A nanobody against a Fluviispira ParB/Sulfiredoxin domain

The surface this nanobody covers, on a ParB/Sulfiredoxin domain-containing protein from Fluviispira, consists mainly of a helix, the loop leaving it and neighbouring loops. It mixes aliphatic side chains with exposed backbone and several charges. Every structure and outcome here is computed, and none comes from a binding measurement.

The target sequence is: MNISLELIEIEEIIPHEDTDSLAIDILLSKIKSDGYWSNPIAIDKNTRIIMDGHHRVEVARKMGIRRIPCYLLSYEDNYISVVNWKTNDIFEVKKILETAITGNKLPVKTTRHIITIPLYYVKIDLNILSK

The starting nanobody is: QVQLVESGGGLVQAGGSLRLSCAASGISLYDSRVGWYRQAPGKERELVAGIRLRPLLIYYADSVKGRFTISRDNAKNTVYLQMNSLKPEDTAVYYCAARGLEPGAPTYWGQGTQVTVSS

Predicted structure:
């Protein structure tokens, strides 16, 4: 299994869901207190669409972080599936792609990306990410 | 003032081709999300194809995949929709829409161009 971890410019990363402002504030306080980034986000390598990490991206934007540690995955891989958060019914990836084009984000907690491979934590100094 | 002007619509036989153009002024399509939408009588407007350059993202609805191709000419600030193997079901008013990349950017719409596919 070959998982790529890279630092990705925040401007290249495409959200598809709204975020919860209280959750952002809590996460911002934690990352500031830590002084390092520990939990890389998951994005689709072909489109840069967020699979997991919408709130972490918004926190990074508020902190002036320029690059985010990302696992580069693919919707074409069999270890990725997407379900509706509430019903667990299959959620069509094409609907996610539509939001990236229209800019009309889905409500918070609409999609859940199930990633069945382990994604490891890191420890990257925030100063490195702000360059 | 932002303007989007669609052209290239018309009447065509099934199996034929048309190329739609969306020329923009007042907004850079290079720095925008650009979509082609269509609306048939009695139906909701639907996104059929879209393009975003930074990063590159190209979208096609399943009903048009393999038949339609979106492209752009940055020097002319123009986005195209090449429509091949047209079917009567493709009959609709086609609209170009553009939305800037910044948070909260408004969506601008063209006036639309009619495409009619006869059997």
């Amino acid at each position: 299994m070959n998982i790529s971890l890279e630092l990705i410019e925040i401007e290249e990363i495409i959200p598809h869901e709204d975020t919860d402002s209280l959750a952002i504030d809590i996460l911002l306080s934690k990352i500031k207190s830590d002084g390092y980034w520990s939990n890389p986000i998951a994005i689709d390598k072909n489109t840069r669409i967020i699979m997991d990490g919408h709130h972490r991206v918004e926190v990074a934007r508020k902190m002036g972080i320029r690059r985010i540690p990302c696992y580069l995955l693919s919707y074409e891989d069999n270890y990725i599936s997407v379900v509706n958060w509430k019903t667990n019914d299959i959620f069509e990836v094409k609907k996610i792609l539509e939001t990236a084009i229209t800019g009309n984000k889905l409500p918070v907690k609409t999609t859940r990306h199930i990633i069945t491979i382990p994604l490891y934590y890191v420890k990257i100094d925030l100063n490195i990410l702000s360059k | 003032q932002v303007q989007l002007v669609e052209s290239g619509g018309g009447l065509v036989q099934a199996g034929g081709s048309l190329r739609l153009s969306c020329a923009a002024s007042g907004i850079s399509l290079y720095d925008s999300r650009v979509g082609w939408y269509r609306q048939a009588p009695g139906k909701e407007r639907e996104l059929v194809a879209g393009i975003r350059l930074r990063p590159l993202l190209i979208y096609y609805a399943d009903s048009v995949k393999g038949r339609f191709t979106i492209s752009r000419d940055n020097a002319k600030n123009t986005v195209y929709l090449q429509m091949n193997s047209l079917k009567p079901e493709d009959t609709a008013v086609y609209y170009c829409a553009a939305r800037g990349l910044e948070p909260g950017a408004p969506t601008y719409w063209g006036q639309g161009t009619q495409v009619t596919v006869s059997s």

Numbering runs sequentially along each chain, with no antibody scheme. Each candidate is built on the running best and compared with it.

The first candidate combines Arg33Leu in CDR1 with Arg52Tyr in CDR2, and is far less likely to bind, by the model. Binder Arg33 originally hydrogen-bonds to the backbone of target Ala100 and lies against Ile101 and Gly103, while binder Arg52 meets target Ile14. The variant cannot be placed reliably. Leucine cannot supply that hydrogen bond, but either substitution could be responsible.

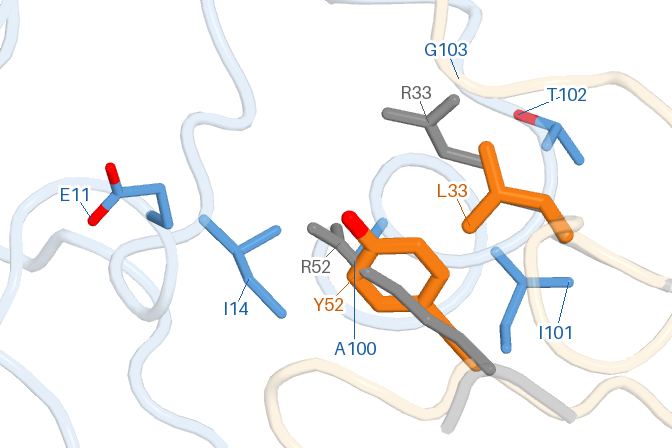
Arg33Leu and Arg52Tyr are laid onto the earlier pose, with old side chains gray, new ones orange and target residues, including Ile14, Ala100 and Ile101, blue. Throughout, dashed lines are the polar contacts of just the one model drawn; the text counts only contacts that most of the models share.

Pairing Arg52Ile with Arg99Lys in CDR3 leaves predicted affinity about the same. Binder residue 52 trades target Ile14 for Ile101, and binder Leu57 loses target Ala100. The lysine still rests on target Gly103 but lacks arginine's hydrogen bonds to Asn104 and the backbone of Thr102 and Gly103. The starting design stays.

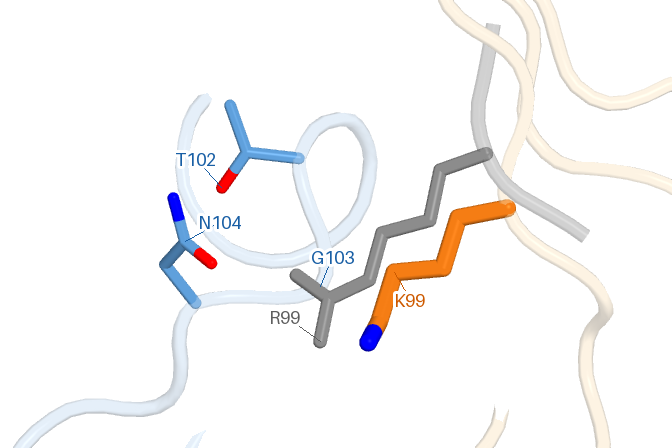
Arg99Lys is shown beside target Thr102, Gly103 and Asn104.

With Ile51Val and Pro55Gln, both in CDR2, the nanobody underperforms in silico. Binder Ile51 only grazes target Ile101, whereas Pro55 sits against target Glu12, Ile14 and Arg48. No dependable pose emerges afterwards. Losing proline may loosen the loop, though the pair does not isolate that effect.

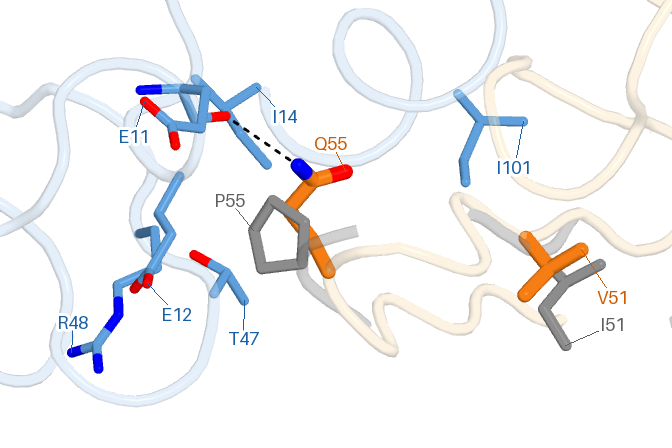
Pro55Gln and Ile51Val appear with target Glu12, Ile14, Arg48 and Ile101.

Arg33Tyr with Gly50Leu gives a much lower predicted affinity, and no convincing complex. The arginine that bonds to target Ala100 is gone again, and a bulky side chain replaces a CDR2 glycine that just brushes target Ile101. Both lost bonding and crowding are plausible causes.

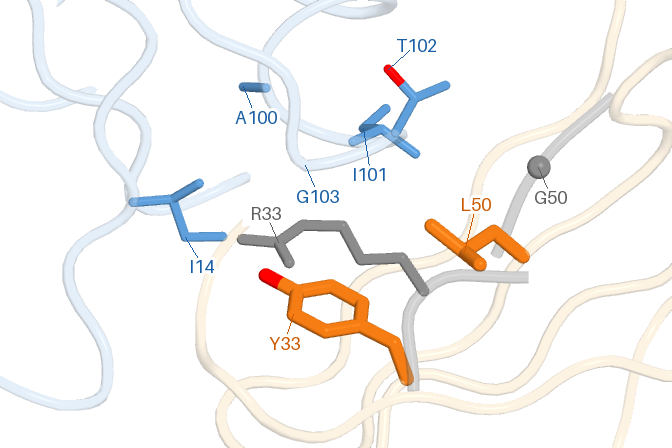
Arg33Tyr and Gly50Leu are drawn near target Ala100, Ile101 and Gly103.

Leu57Ile, in CDR2, outperforms the starting design in silico and becomes the running best. The side chain keeps target Thr47 and Ile101 and exchanges Ala100 for Ile49. Moving the branch nearer the backbone preserves size and hydrophobicity, so the gain probably reflects a better fit between the target's helix and loop.

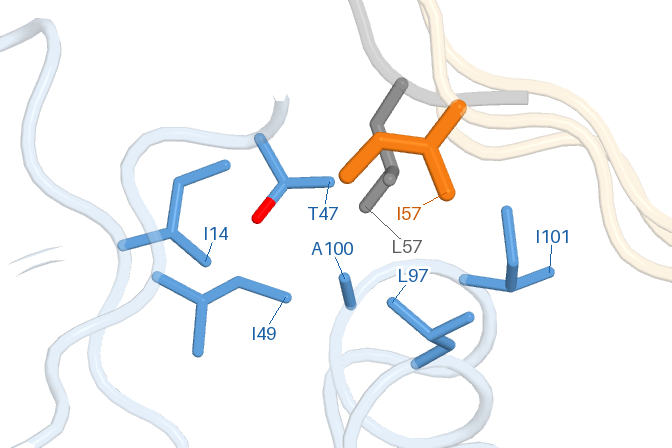
Leu57Ile is shown among target Thr47, Ile49, Ala100 and Ile101.

Asp31Arg, in CDR1, makes no appreciable difference to predicted affinity and is set aside. Neither side chain holds a steady contact with the target. Elsewhere, binder Tyr59 gains a hydrogen bond to target Glu98, while framework Leu47 and Asp62 lose packing against target Glu98 and Lys94, respectively.

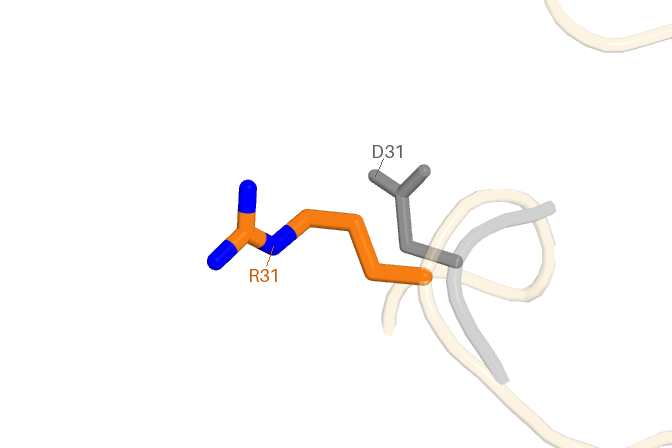
Asp31Arg is shown with no target residue close enough to draw.

Arg99Asn alone makes binding far less likely, by the model. The arginine hydrogen-bonds to target Thr102, Gly103 and Asn104 at the end of the helix, and with asparagine the binder has no reliable placement. Since lysine was tolerated without those bonds, reach or positive charge may matter more than the bonds themselves.

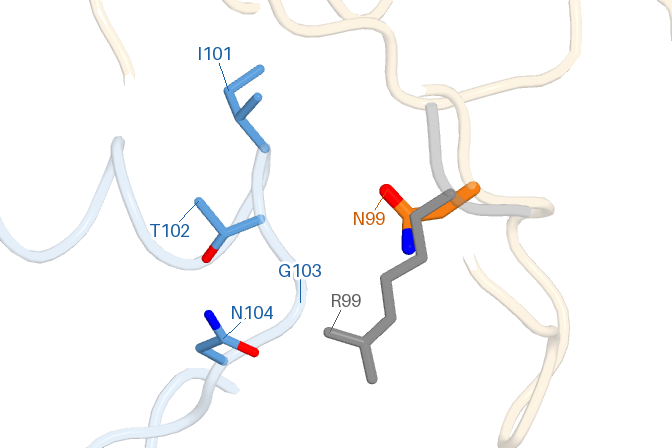
Arg99Asn appears beside target Thr102, Gly103 and Asn104.

Gly50Ala sharply lowers predicted affinity. Glycine makes only glancing contact with target Ile101, yet adding a methyl group leaves the pose undetermined. Together with the earlier leucine, this suggests that there is no room for a side chain, or that the binder's backbone needs glycine here.

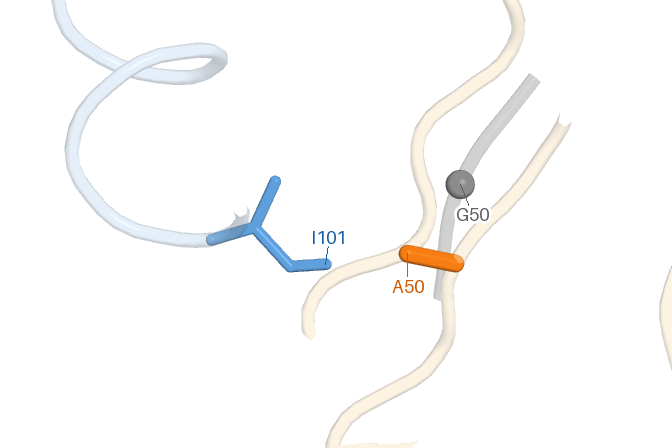
Gly50Ala is drawn with target Ile101.

The Tyr59Asn candidate underperforms in silico. The CDR2 tyrosine lies along Lys94 and Glu98 of the target helix, whereas asparagine only skims these and nearby Leu97 and Ile101. A broad ring presumably covers the aliphatic stems of those charged residues as a small amide cannot.

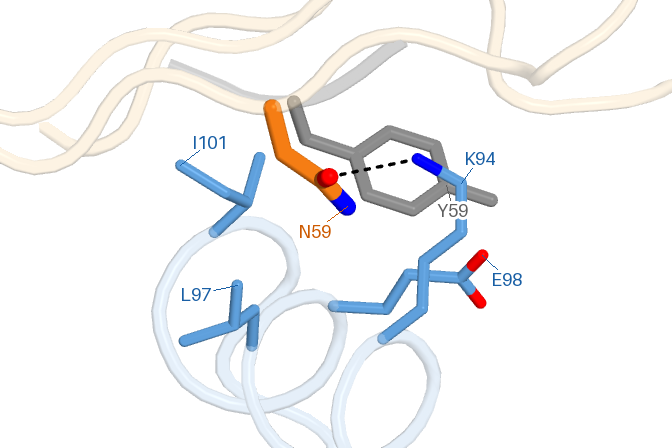
Tyr59Asn is shown against target Lys94, Leu97, Glu98 and Ile101.

Asp31Arg and Arg52Ile together raise predicted affinity, and both join Ile57 in the running best. Binder Arg31 still has no steady partner. Residue 52 moves from target Ile14 and Ala100 to Ile101, a natural hydrophobic match for isoleucine. Binder Ile57 also gains target Ile14, Tyr59 gains target Leu97, and Pro103 in CDR3 meets target Arg61. This repacking may explain the gain, but neither substitution improved its earlier candidate, so the credit stays with the pair.

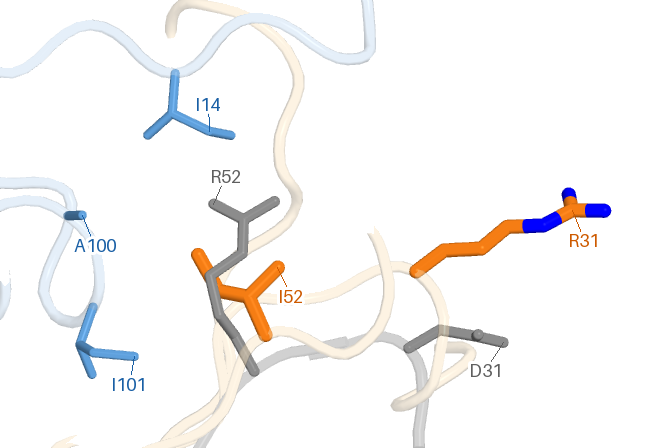
Arg52Ile and Asp31Arg appear with target Ile14, Ala100 and Ile101.

A candidate carrying Ile51Lys and Ile57Val is less likely to bind, by the model. Binder residue 51 hardly reaches target Ile101 in either form. Valine retains target Thr47 and Ile101 but gives up Ile14 and Ile49, which suggests an underfilled hydrophobic patch, although the lysine may carry its own cost.

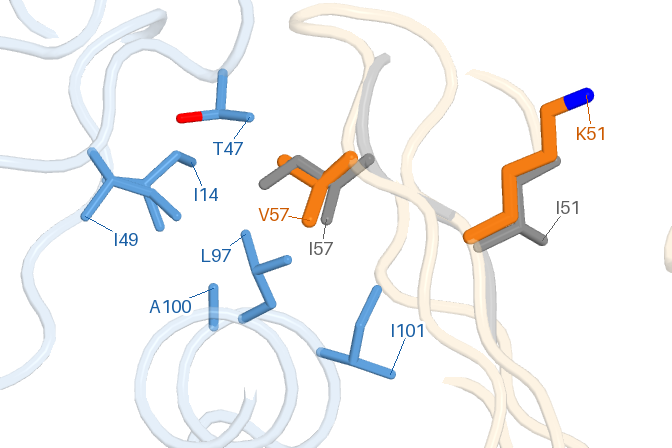
Ile57Val and Ile51Lys are drawn with target Ile14, Thr47, Ile49 and Ile101.

With Tyr59Asp, predicted affinity is lower. Aspartate forms a salt bridge to target Lys94 but also sits near the negative charge of Glu98. The ring's packing on target Lys94, Leu97 and Glu98 disappears, and binder Ile57 loses target Ile14. As with asparagine, a short polar group seems a poor exchange for the ring.

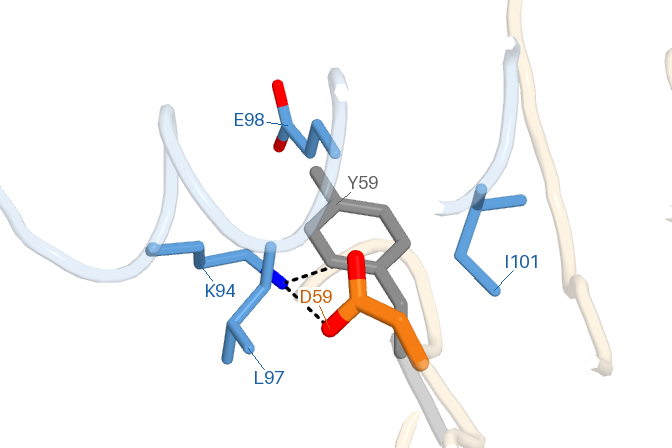
Tyr59Asp is shown beside target Lys94, Leu97 and Glu98.

Ile52Trp with Leu56Thr underperforms by a wide margin in silico. Beforehand, binder Ile52 rests on target Ile101 and Leu56 brushes target Asn46 and Thr47; afterwards no trustworthy pose is found. Tryptophan may be too large, echoing the earlier tyrosine at 52, but neither aromatic is tested alone.

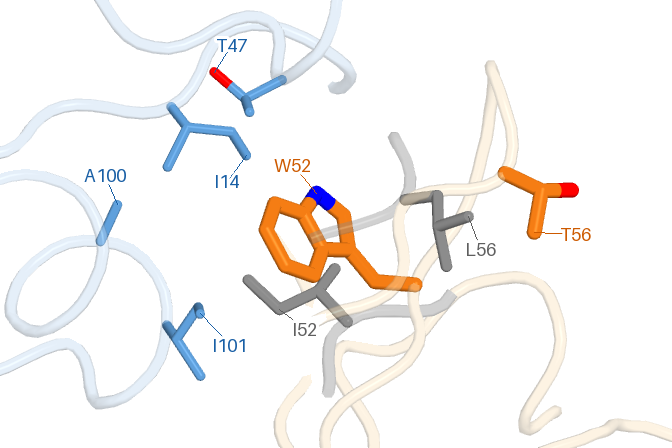
Ile52Trp and Leu56Thr appear near target Ile14, Thr47 and Ile101.

Arg33Gln plus Arg99Gln lowers predicted affinity. The arginines hold the target stretch from Ala100 to Asn104, and without them the nanobody adopts a different pose. Gln99 lies against target Leu22 and hydrogen-bonds to its backbone, while Gln33 grazes target Asp20, Leu22, Ala23 and Lys109. The arginine pair therefore seems to help select the site.

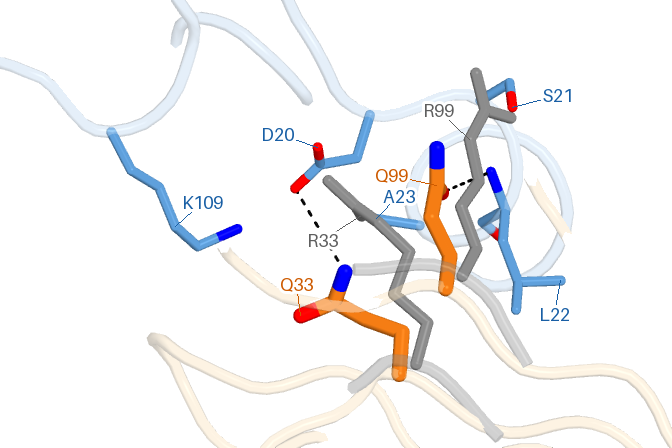
Arg99Gln and Arg33Gln are shown near target Asp20, Leu22 and Lys109, with the old binder laid onto the new pose.

Leu29Phe in CDR1 with Leu56Tyr in CDR2 is more likely to bind, by the model, and becomes the running best. Binder residue 29 has no steady target contact before or after, and residue 56 remains at the fringe of target Asn46 and Thr47. The contacts do not explain this gain.

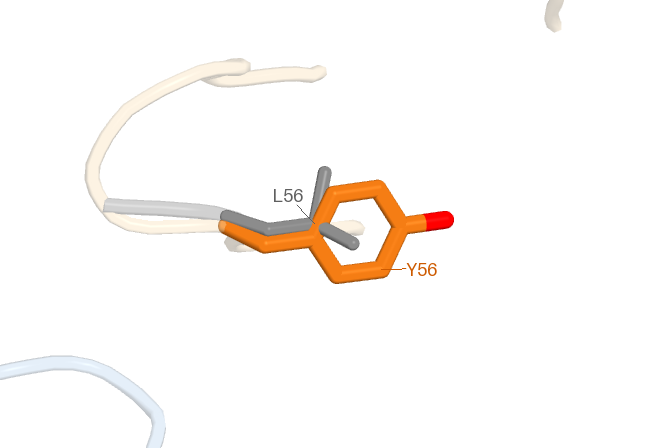
Leu56Tyr is shown with no target residue near enough to draw.

Tyr56Leu with Arg99Lys leaves predicted affinity essentially unchanged, and is not carried forward. Leucine skims target Asn46 and Thr47 just as tyrosine does. Lysine again keeps target Gly103 while dropping the hydrogen bonds, consistent with a long cation suiting the exposed carbonyls at a helix's C-terminal end.

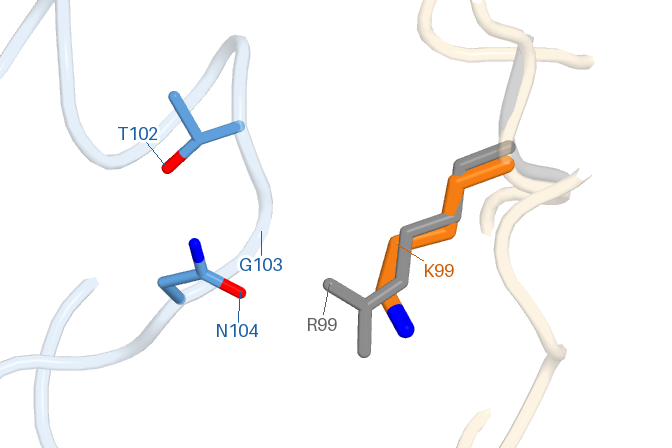
Arg99Lys is drawn with target Thr102, Gly103 and Asn104.

The best design overall carries Leu29Phe, Asp31Arg, Arg52Ile, Leu56Tyr and Leu57Ile. It far outperforms the start in silico, with an interface predicted at moderate confidence. In this complex binder Arg31 does hydrogen-bond to the backbone of target Glu11, though it had no steady contact earlier.

Its sequence is: QVQLVESGGGLVQAGGSLRLSCAASGISFYRSRVGWYRQAPGKERELVAGIILRPYIIYYADSVKGRFTISRDNAKNTVYLQMNSLKPEDTAVYYCAARGLEPGAPTYWGQGTQVTVSS

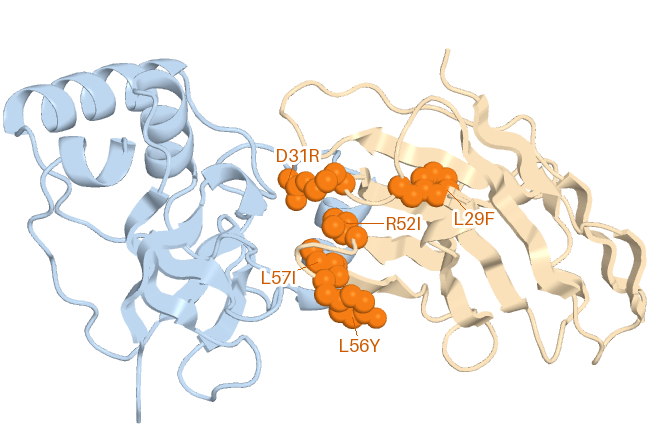
The whole final complex has the target in pale blue, the binder in pale orange and side chains that differ from the start as orange spheres.

The predictions favor a binder that surrounds target Ile101 with aliphatic side chains: framework Leu47, Ile52 and Ile57, the last also reaching target Ile14, Thr47 and Ile49. They favor tyrosine at binder position 59 along the helix, glycine at 50, and long cations at the helix end, with arginine at 33 and arginine or lysine at 99. At the rim, the best design keeps Pro55, along with salt bridges from its Arg54 and Asp62 to target Glu12 and Lys94. The clearest things to avoid are a side chain at 50, a short polar residue at 59 and a short neutral one at 99. On the weaker evidence of paired substitutions, the predictions also disfavor aromatics at 52, a smaller residue at 57, and replacing Arg33 or Pro55.